# Side-chain replacements in a minibinder against a polyhydroxyalkanoic acid synthase

The site on this target mixes two kinds of chemistry. Nonpolar side chains from helices and strands form a broad hydrophobic surface, bordered by charged residues, so a binder has to cover the former while accommodating the latter. The target was polyhydroxyalkanoic acid synthase from unclassified Xanthomonadales, possibly a single domain of it. All structures here were modeled, and every effect on binding is a prediction from them, not a measurement.

Target sequence: MATWTVSRSSNRPGGFWHDRRVRSQTGTTMSQISIIRKHDKSMKAAKSAVNKVAAAIAKKFSVEHQWEDNILHFSRSGVDGHIALSQGQVEVHVKLGFLLMFIREPVATEIERVLDKEFG

Starting binder: SELEELEELLEEAARSASPSTRRIIESALSFVRRVRRRGPSPEEEEAAINIGIVVLIITFIDAFENNQ

The 68-residue binder had three helices. Helix 3 made most of the contacts, helix 2 lay against the target's C-terminal region, and helix 1 touched target K60 and F61. Each trial placed replacements in the best binder so far, called the template, and was compared with it.

## Trial 1: S20R/F31L/I61V

In binder helix 2, S20 grazed target E118 and F31 rested on target I103 and V107; in helix 3, I61 met target R37, I83, V90 and V92. The variant was a better predicted binder and became the template. L31 additionally reached target E105, A108 and I111, V61 lost target I83, and R20 sat near the like-charged target R37. Leucine may fit this surface better than a rigid ring, although no replacement was isolated.

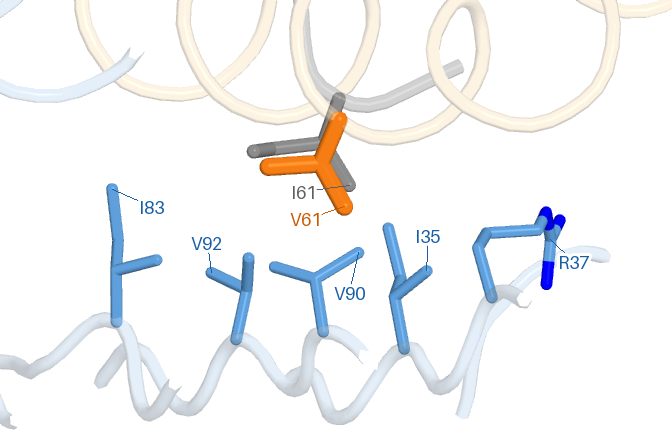
Binder I61V with target I35, R37, I83, V90 and V92; in close-ups the old side chain is gray, the new one orange and target residues blue. In every panel, a dashed line is a polar contact in that particular model; the text goes by what most predictions agree on, which may be fewer bonds.

## Trial 2: E44K/E46D

Early in helix 3, binder E44 formed a salt bridge with target R104, while E46 hydrogen-bonded to target S77 and touched L99. Predicted binding was essentially unchanged, and the template stayed. K44 lay against target I103 and D46 paired with target R76, so one salt bridge may have offset the loss of another.

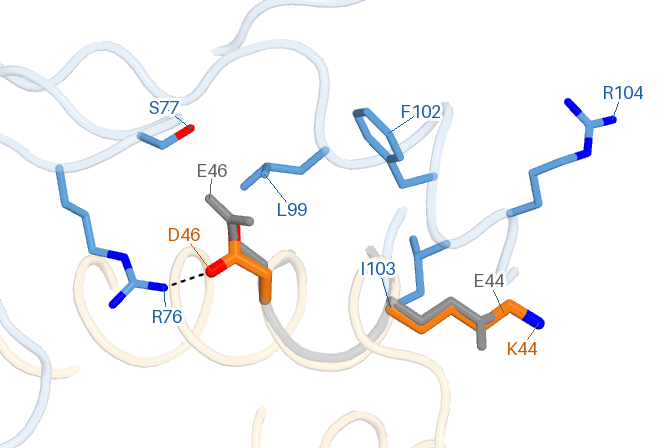
Binder E46D and E44K with target R76, S77, I103 and R104.

## Trial 3: E2Y/A47V

Binder E2 touched target F61, and A47 faced target loop residues L99 and I103. The prediction showed no clear difference, so neither replacement was kept. Y2 added target K60 and a hydrogen bond to S62, and V47 traded target L99 for F98. Binder E46 lost its bond to target S77, possibly cancelling any gain.

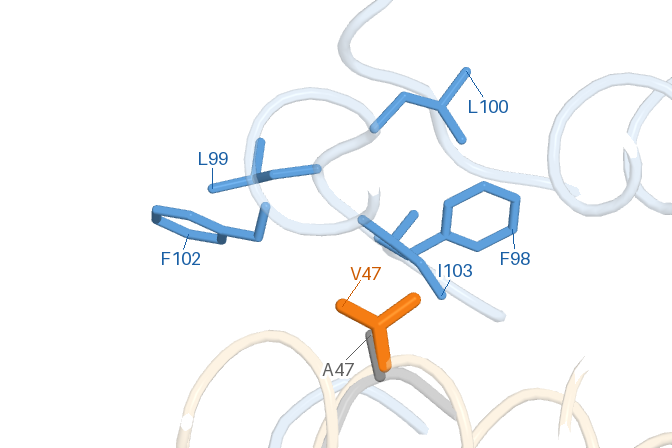
Binder A47V with target F98, L99 and I103.

## Trial 4: E46D/I53Y/V54M

Binder E46 bonded to target S77. In mid-helix 3, I53 touched target I57, F61 and R76, and V54 touched target V79, V94 and L96. The variant was a far poorer predicted binder and was discarded. It could not be placed reliably on the target. Since E46D had been tolerated in trial 2, crowding by tyrosine, methionine or both was the likelier cause.

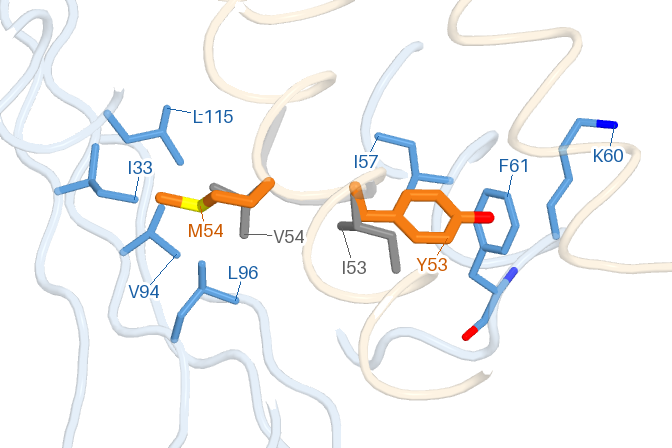
Binder V54M and I53Y, laid onto the template's pose, with target I57, F61, V94 and L96.

## Trial 5: L6A/E44L/E65R

Binder L6 leaned on target F61 and E44 paired with target R104. Late in helix 3, E65 contacted target R37 and K38, hydrogen-bonding to the K38 backbone. This set came out behind in the prediction and was dropped. A6 still touched target F61, but L44 only brushed target F102, and R65 brought positive charge near target R37. Removing two acids from basic surroundings plausibly contributed.

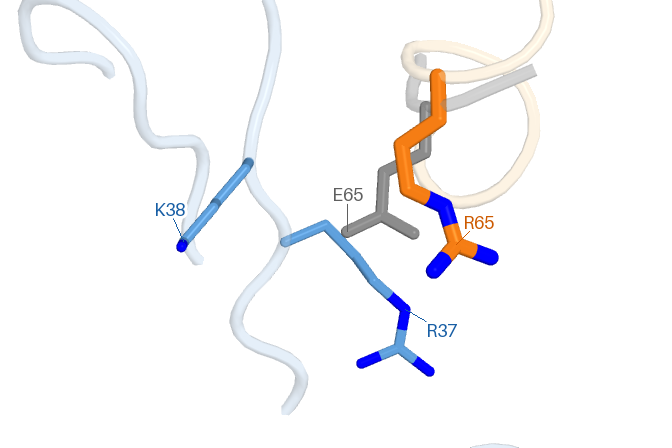
Binder E65R with target R37 and K38.

## Trial 6: R38Q/I51F

Binder R38, in helix 2, formed a salt bridge with target E105, and I51, in helix 3, lay against target L100 and I111. Expected affinity stayed about level, and the template was retained. Q38 made a backbone hydrogen bond with target R104. F51 reached target L96, V114 and L115 while binder I24 lost the latter two, suggesting that packing was redistributed without net gain.

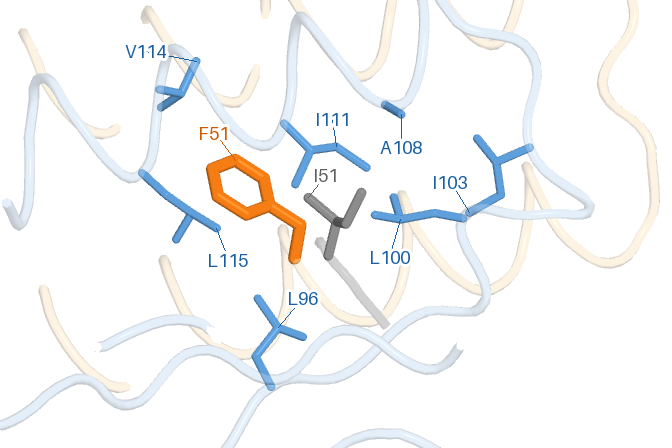
Binder I51F with target L96, L100, I111, V114 and L115.

## Trial 7: L6N/R20A/I51Y

Binder L6 touched target F61, R20 neighbored target R37, and I51 met target L100 and I111. Together the replacements were expected to reduce affinity, and none was kept. N6 stayed on target F61, A20 had no stable contact, and Y51 touched target L96, I111, V114 and L115. Placing polar groups against nonpolar partners may have been costly, as may losing the arginine.

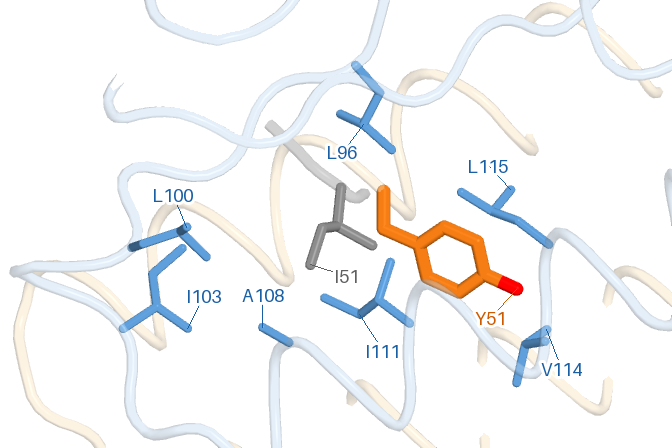
Binder I51Y with target L96, I111, V114 and L115.

## Trial 8: S27D/A47P

Binder S27, in helix 2, touched target I111, and A47 touched target L99 and I103. The variant roughly tied with the template in the prediction and was not adopted. D27 kept its partner, and P47 added target F98. Proline usually disrupts helices but may have been tolerated this near the start of helix 3.

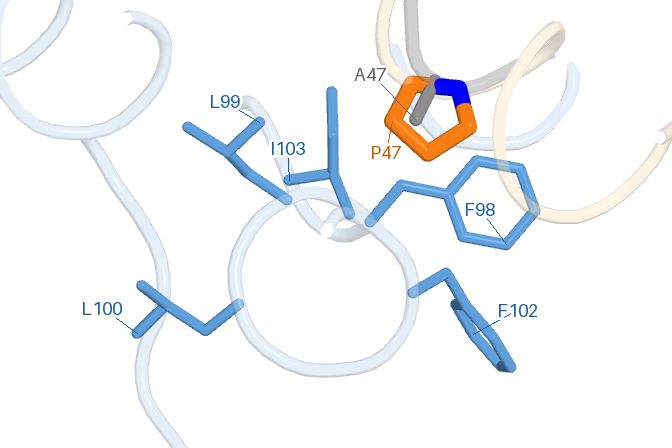
Binder A47P with target F98, L99 and I103.

## Trial 9: T21V/L56F/I58Y

Binder T21 and L56 made only glancing contact with target F119 and I57, respectively, whereas I58 sat against target I33, I35 and F119. The result was a poorer predicted binder, which was set aside. V21 had no lasting contact, and F56 engaged target V53 and I57. Y58 left target F119, reaching V92 and V94 and hydrogen-bonding to the I33 and S34 backbone. These added contacts did not explain the decline.

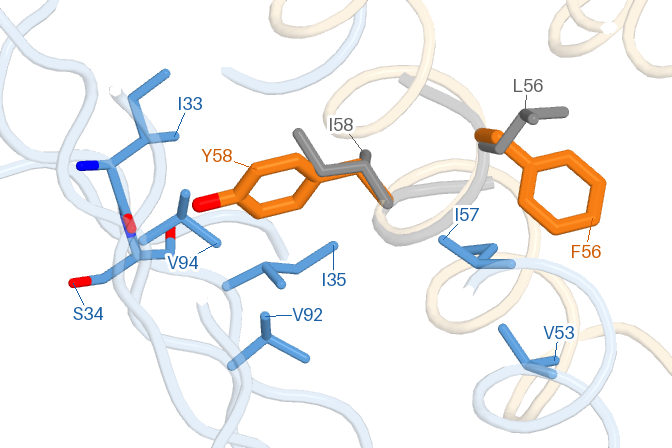
Binder I58Y and L56F with target I33, S34, I35, V53 and I57.

## Trial 10: I51Y/F60L

Binder I51 contacted target L100 and I111, and F60 covered target helix residues A49, V50 and V53. The pair fell behind in the prediction, leaving the template in place. Y51 touched only target I111, and L60 lost target A49. Tyrosine at 51 had now appeared in two setbacks, making it a suspect.

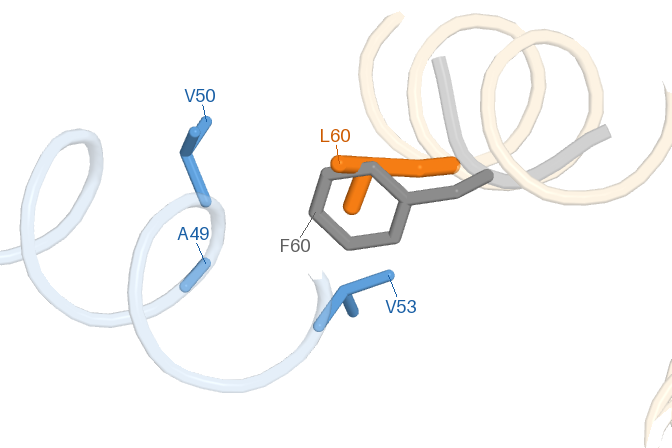
Binder F60L with target A49, V50 and V53.

## Trial 11: E46D/F60L

Binder E46 contacted target S77 and L99, and F60 again covered target A49, V50 and V53. Predicted affinity hardly moved, and the template stood. D46 paired with target R76, L60 kept target V50 and V53, and binder L56 settled against target I57. Leucine thus seemed adequate at 60, pointing to I51Y as the liability in trial 10.

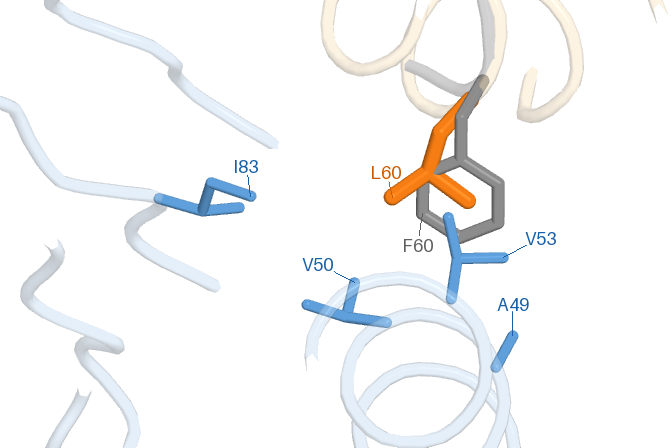
Binder F60L with target A49, V50, V53 and I83.

## Trial 12: V54N/Q68M

Binder V54 nestled against target V79, V94 and L96, while terminal Q68 touched target H39 and hydrogen-bonded to the D40 backbone. The variant came out far behind in the prediction and was rejected. N54 lost target V79, and M68 had no stable partner. An amide among nonpolar residues probably paid heavily for shedding water, though the lost terminal bond may also have mattered.

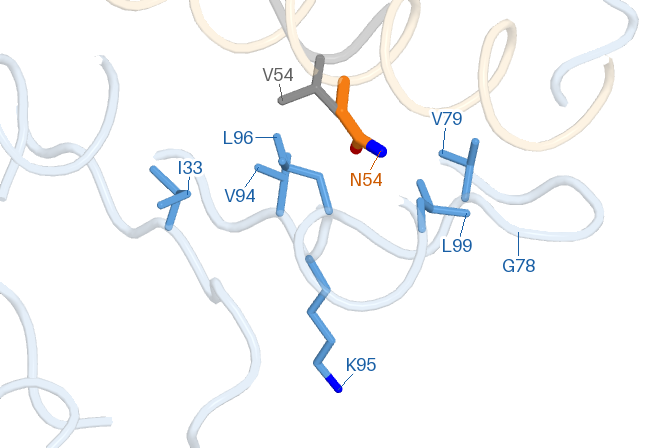
Binder V54N with target I33, V79, V94 and L96.

## Trial 13: L6F/I58L

Binder L6 rested on target F61, and I58 on target I33, I35 and F119. These replacements were expected to reduce affinity and were not retained. Both new residues kept the same partners, but binder I24 lost target V114 and L115, and S27 lost target I111. Altered side-chain shape may have shifted helix 2.

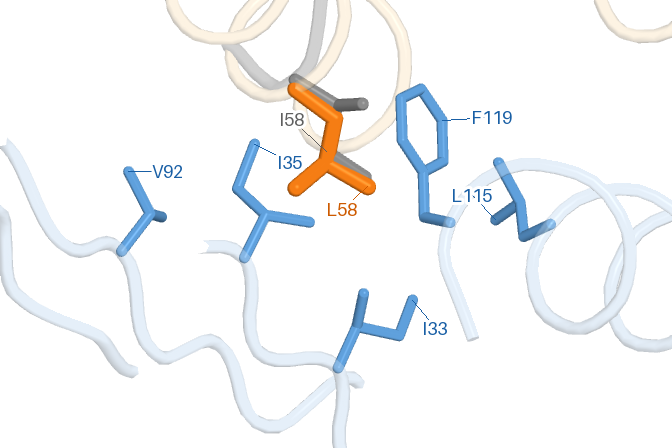
Binder I58L with target I33, I35 and F119.

## Trial 14: L31I/A48M/Q68E

Binder L31 spanned target I103, E105, V107, A108 and I111; A48 grazed target I103; and Q68 contacted target H39 and D40. A poorer predicted binder resulted, so the template remained. I31 kept only target V107 and I111, and neither M48 nor E68 held a contact. Isoleucine's branching may have limited its reach, and target D40 may have repelled the glutamate.

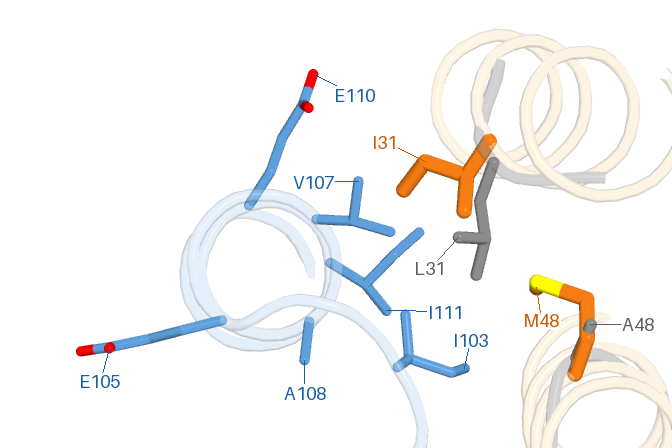
Binder L31I and A48M with target I103, E105, V107, A108 and I111.

## Trial 15: E5D/A48V

Binder E5, in helix 1, lightly touched target K60 and F61, as A48 did target I103. The pair came out ahead in the prediction and formed the new template. D5 and V48 both packed against those same partners, and binder E44 gained a hydrogen bond to the target R104 backbone, although R34 lost its salt bridge to target E105. Compact side chains apparently firmed up marginal contacts, but their shares could not be separated.

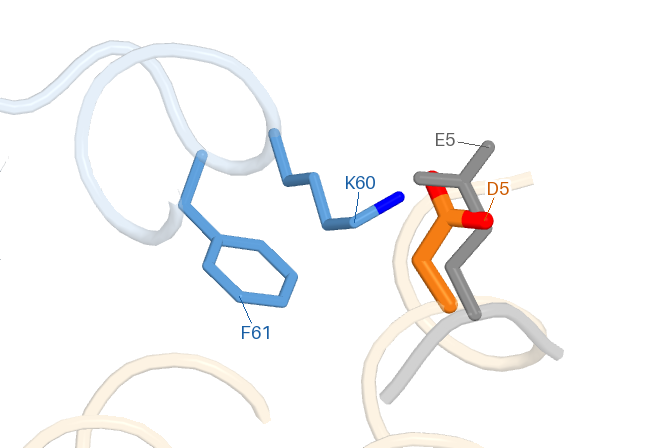
Binder E5D with target K60 and F61.

## Trial 16: L6F/R20Q/R23M

Binder L6 touched target F61, while R20 and R23 in helix 2 lay near target R37 and R113, respectively, with R20 in direct contact. The set was expected to reduce affinity sharply and was discarded. F6 stayed on target F61, but binder D5 lost target K60 and F61. Q20 had no steady partner, and M23 skimmed target E118. Removing like-charge neighbors did not rescue the set; the arginines may have complemented nearby target acids, or F6 may have displaced helix 1.

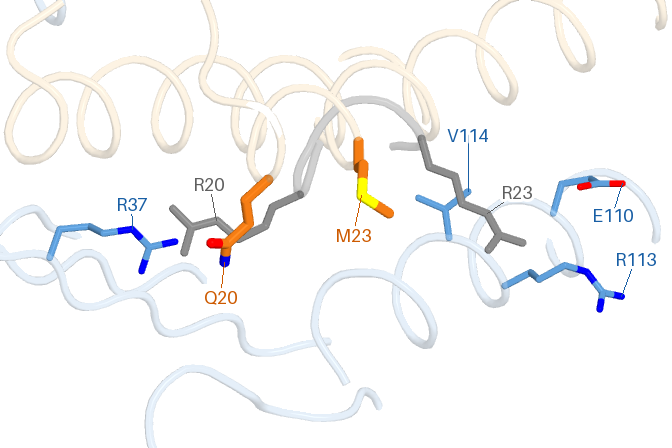
Binder R20Q and R23M with target R37, E110, R113 and V114.

## Trial 17: I51L/F60L

In this template, binder I51 touched target F98 and I111, and F60 touched target A49, V50 and V53. The variant was a poorer predicted binder and was not carried forward. L51 kept only target I111, and L60 only target V53. Given the tolerance of F60L in trial 11, leucine's shape at 51 was the likelier problem.

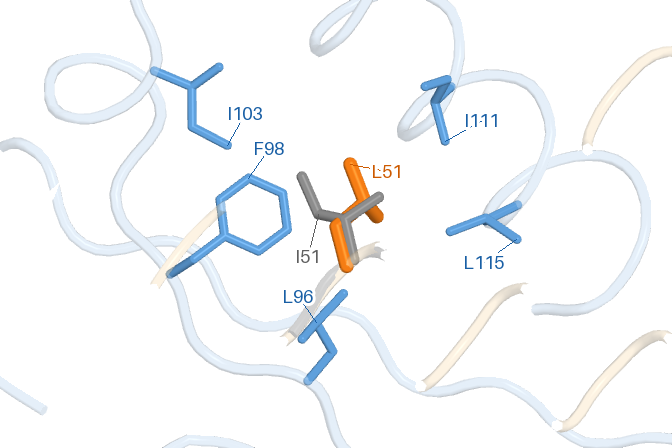
Binder I51L with target L96, F98, I103, I111 and L115.

## Trial 18: S30R/F60L/F64L

Binder S30, in helix 2, had no stable contact. F60 covered target A49, V50 and V53, and F64 touched target H39, K41, A46, A49, V50 and V90. The combination was expected to enhance affinity and became the template. R30 grazed target V107 and E110, L60 kept target V50 and V53, and L64 kept target K41 and V90. Binder L56, I57 and N67 gained target I57, V92 and D40, respectively, while D62 lost its salt bridge to target R37. Smaller side chains may have let helix 3 reseat, and R30 may have added attraction to target E110.

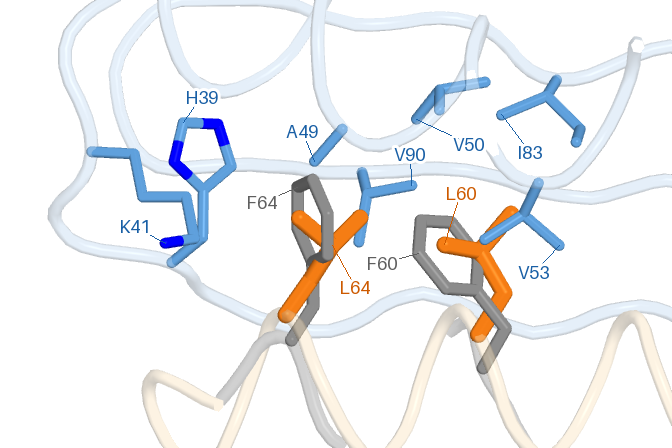
Binder F64L and F60L with target K41, A49, V50, V53 and V90.

## Trial 19: E2R/I24L/N50A

Binder E2 touched target F61, and I24 touched target V114, L115 and F119. N50 hydrogen-bonded to target R76 and the S77 backbone and contacted V79. The prediction was about the same, and the template was kept. R2 and L24 retained their partners, with R2 near the like-charged target R76. A50 touched target F98, and binder E46 paired with target R76, perhaps compensating for the lost hydrogen bonds.

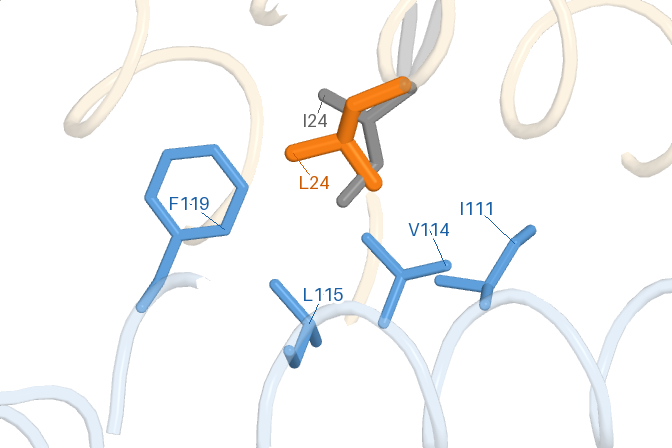
Binder I24L with target I111, V114, L115 and F119.

## The final design

The best design came from trial 18 and carried E5D/S20R/S30R/F31L/A48V/F60L/I61V/F64L. It was a far better predicted binder than the starting design, with a confidently modeled interface.

Final binder: SELEDLEELLEEAARSASPRTRRIIESALRLVRRVRRRGPSPEEEEAVINIGIVVLIITLVDALENNQ

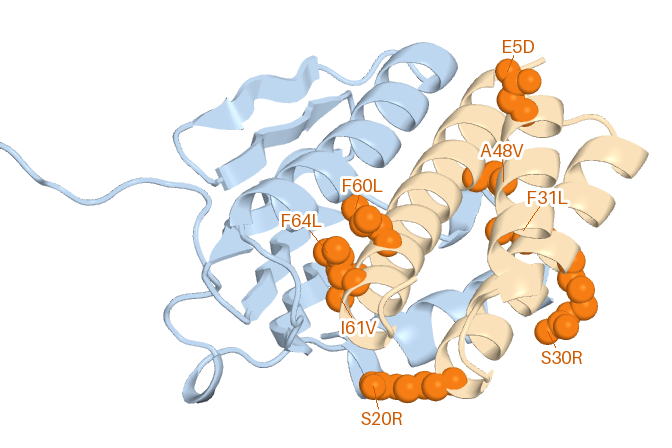
The final complex, with the target pale blue, the binder pale orange and side chains that differ from the start as orange spheres.

## What the predictions favor at this site

The predictions favored mostly aliphatic packing along binder helix 3: valine at 54 against target I33 and L96, isoleucine at 51, 53, 57 and 58, and valine at 48 against target I103. Leucine at 60 and 64 and valine at 61 served well despite touching fewer residues than their predecessors. Helix 2 contributed L31 against target V107, A108 and I111, and isoleucine or leucine at 24 against target V114, L115 and F119. In helix 1, D5, L6 and L9 covered target F61.

At the polar border, the favored design kept an acid at 65 beside target R37, and arginines at 20 and 30. Binder positions 2, 27, 38, 46, 47 and 50 appeared more tolerant.

Because replacements were always combined, the cautions are inferences. The clearest was to avoid a polar or longer residue at 54, since both such variants had large predicted losses. Tyrosine at 53, tyrosine or leucine at 51 or 58, arginine at 65, and any tested replacement of L6 or R20 also accompanied weaker predicted binding.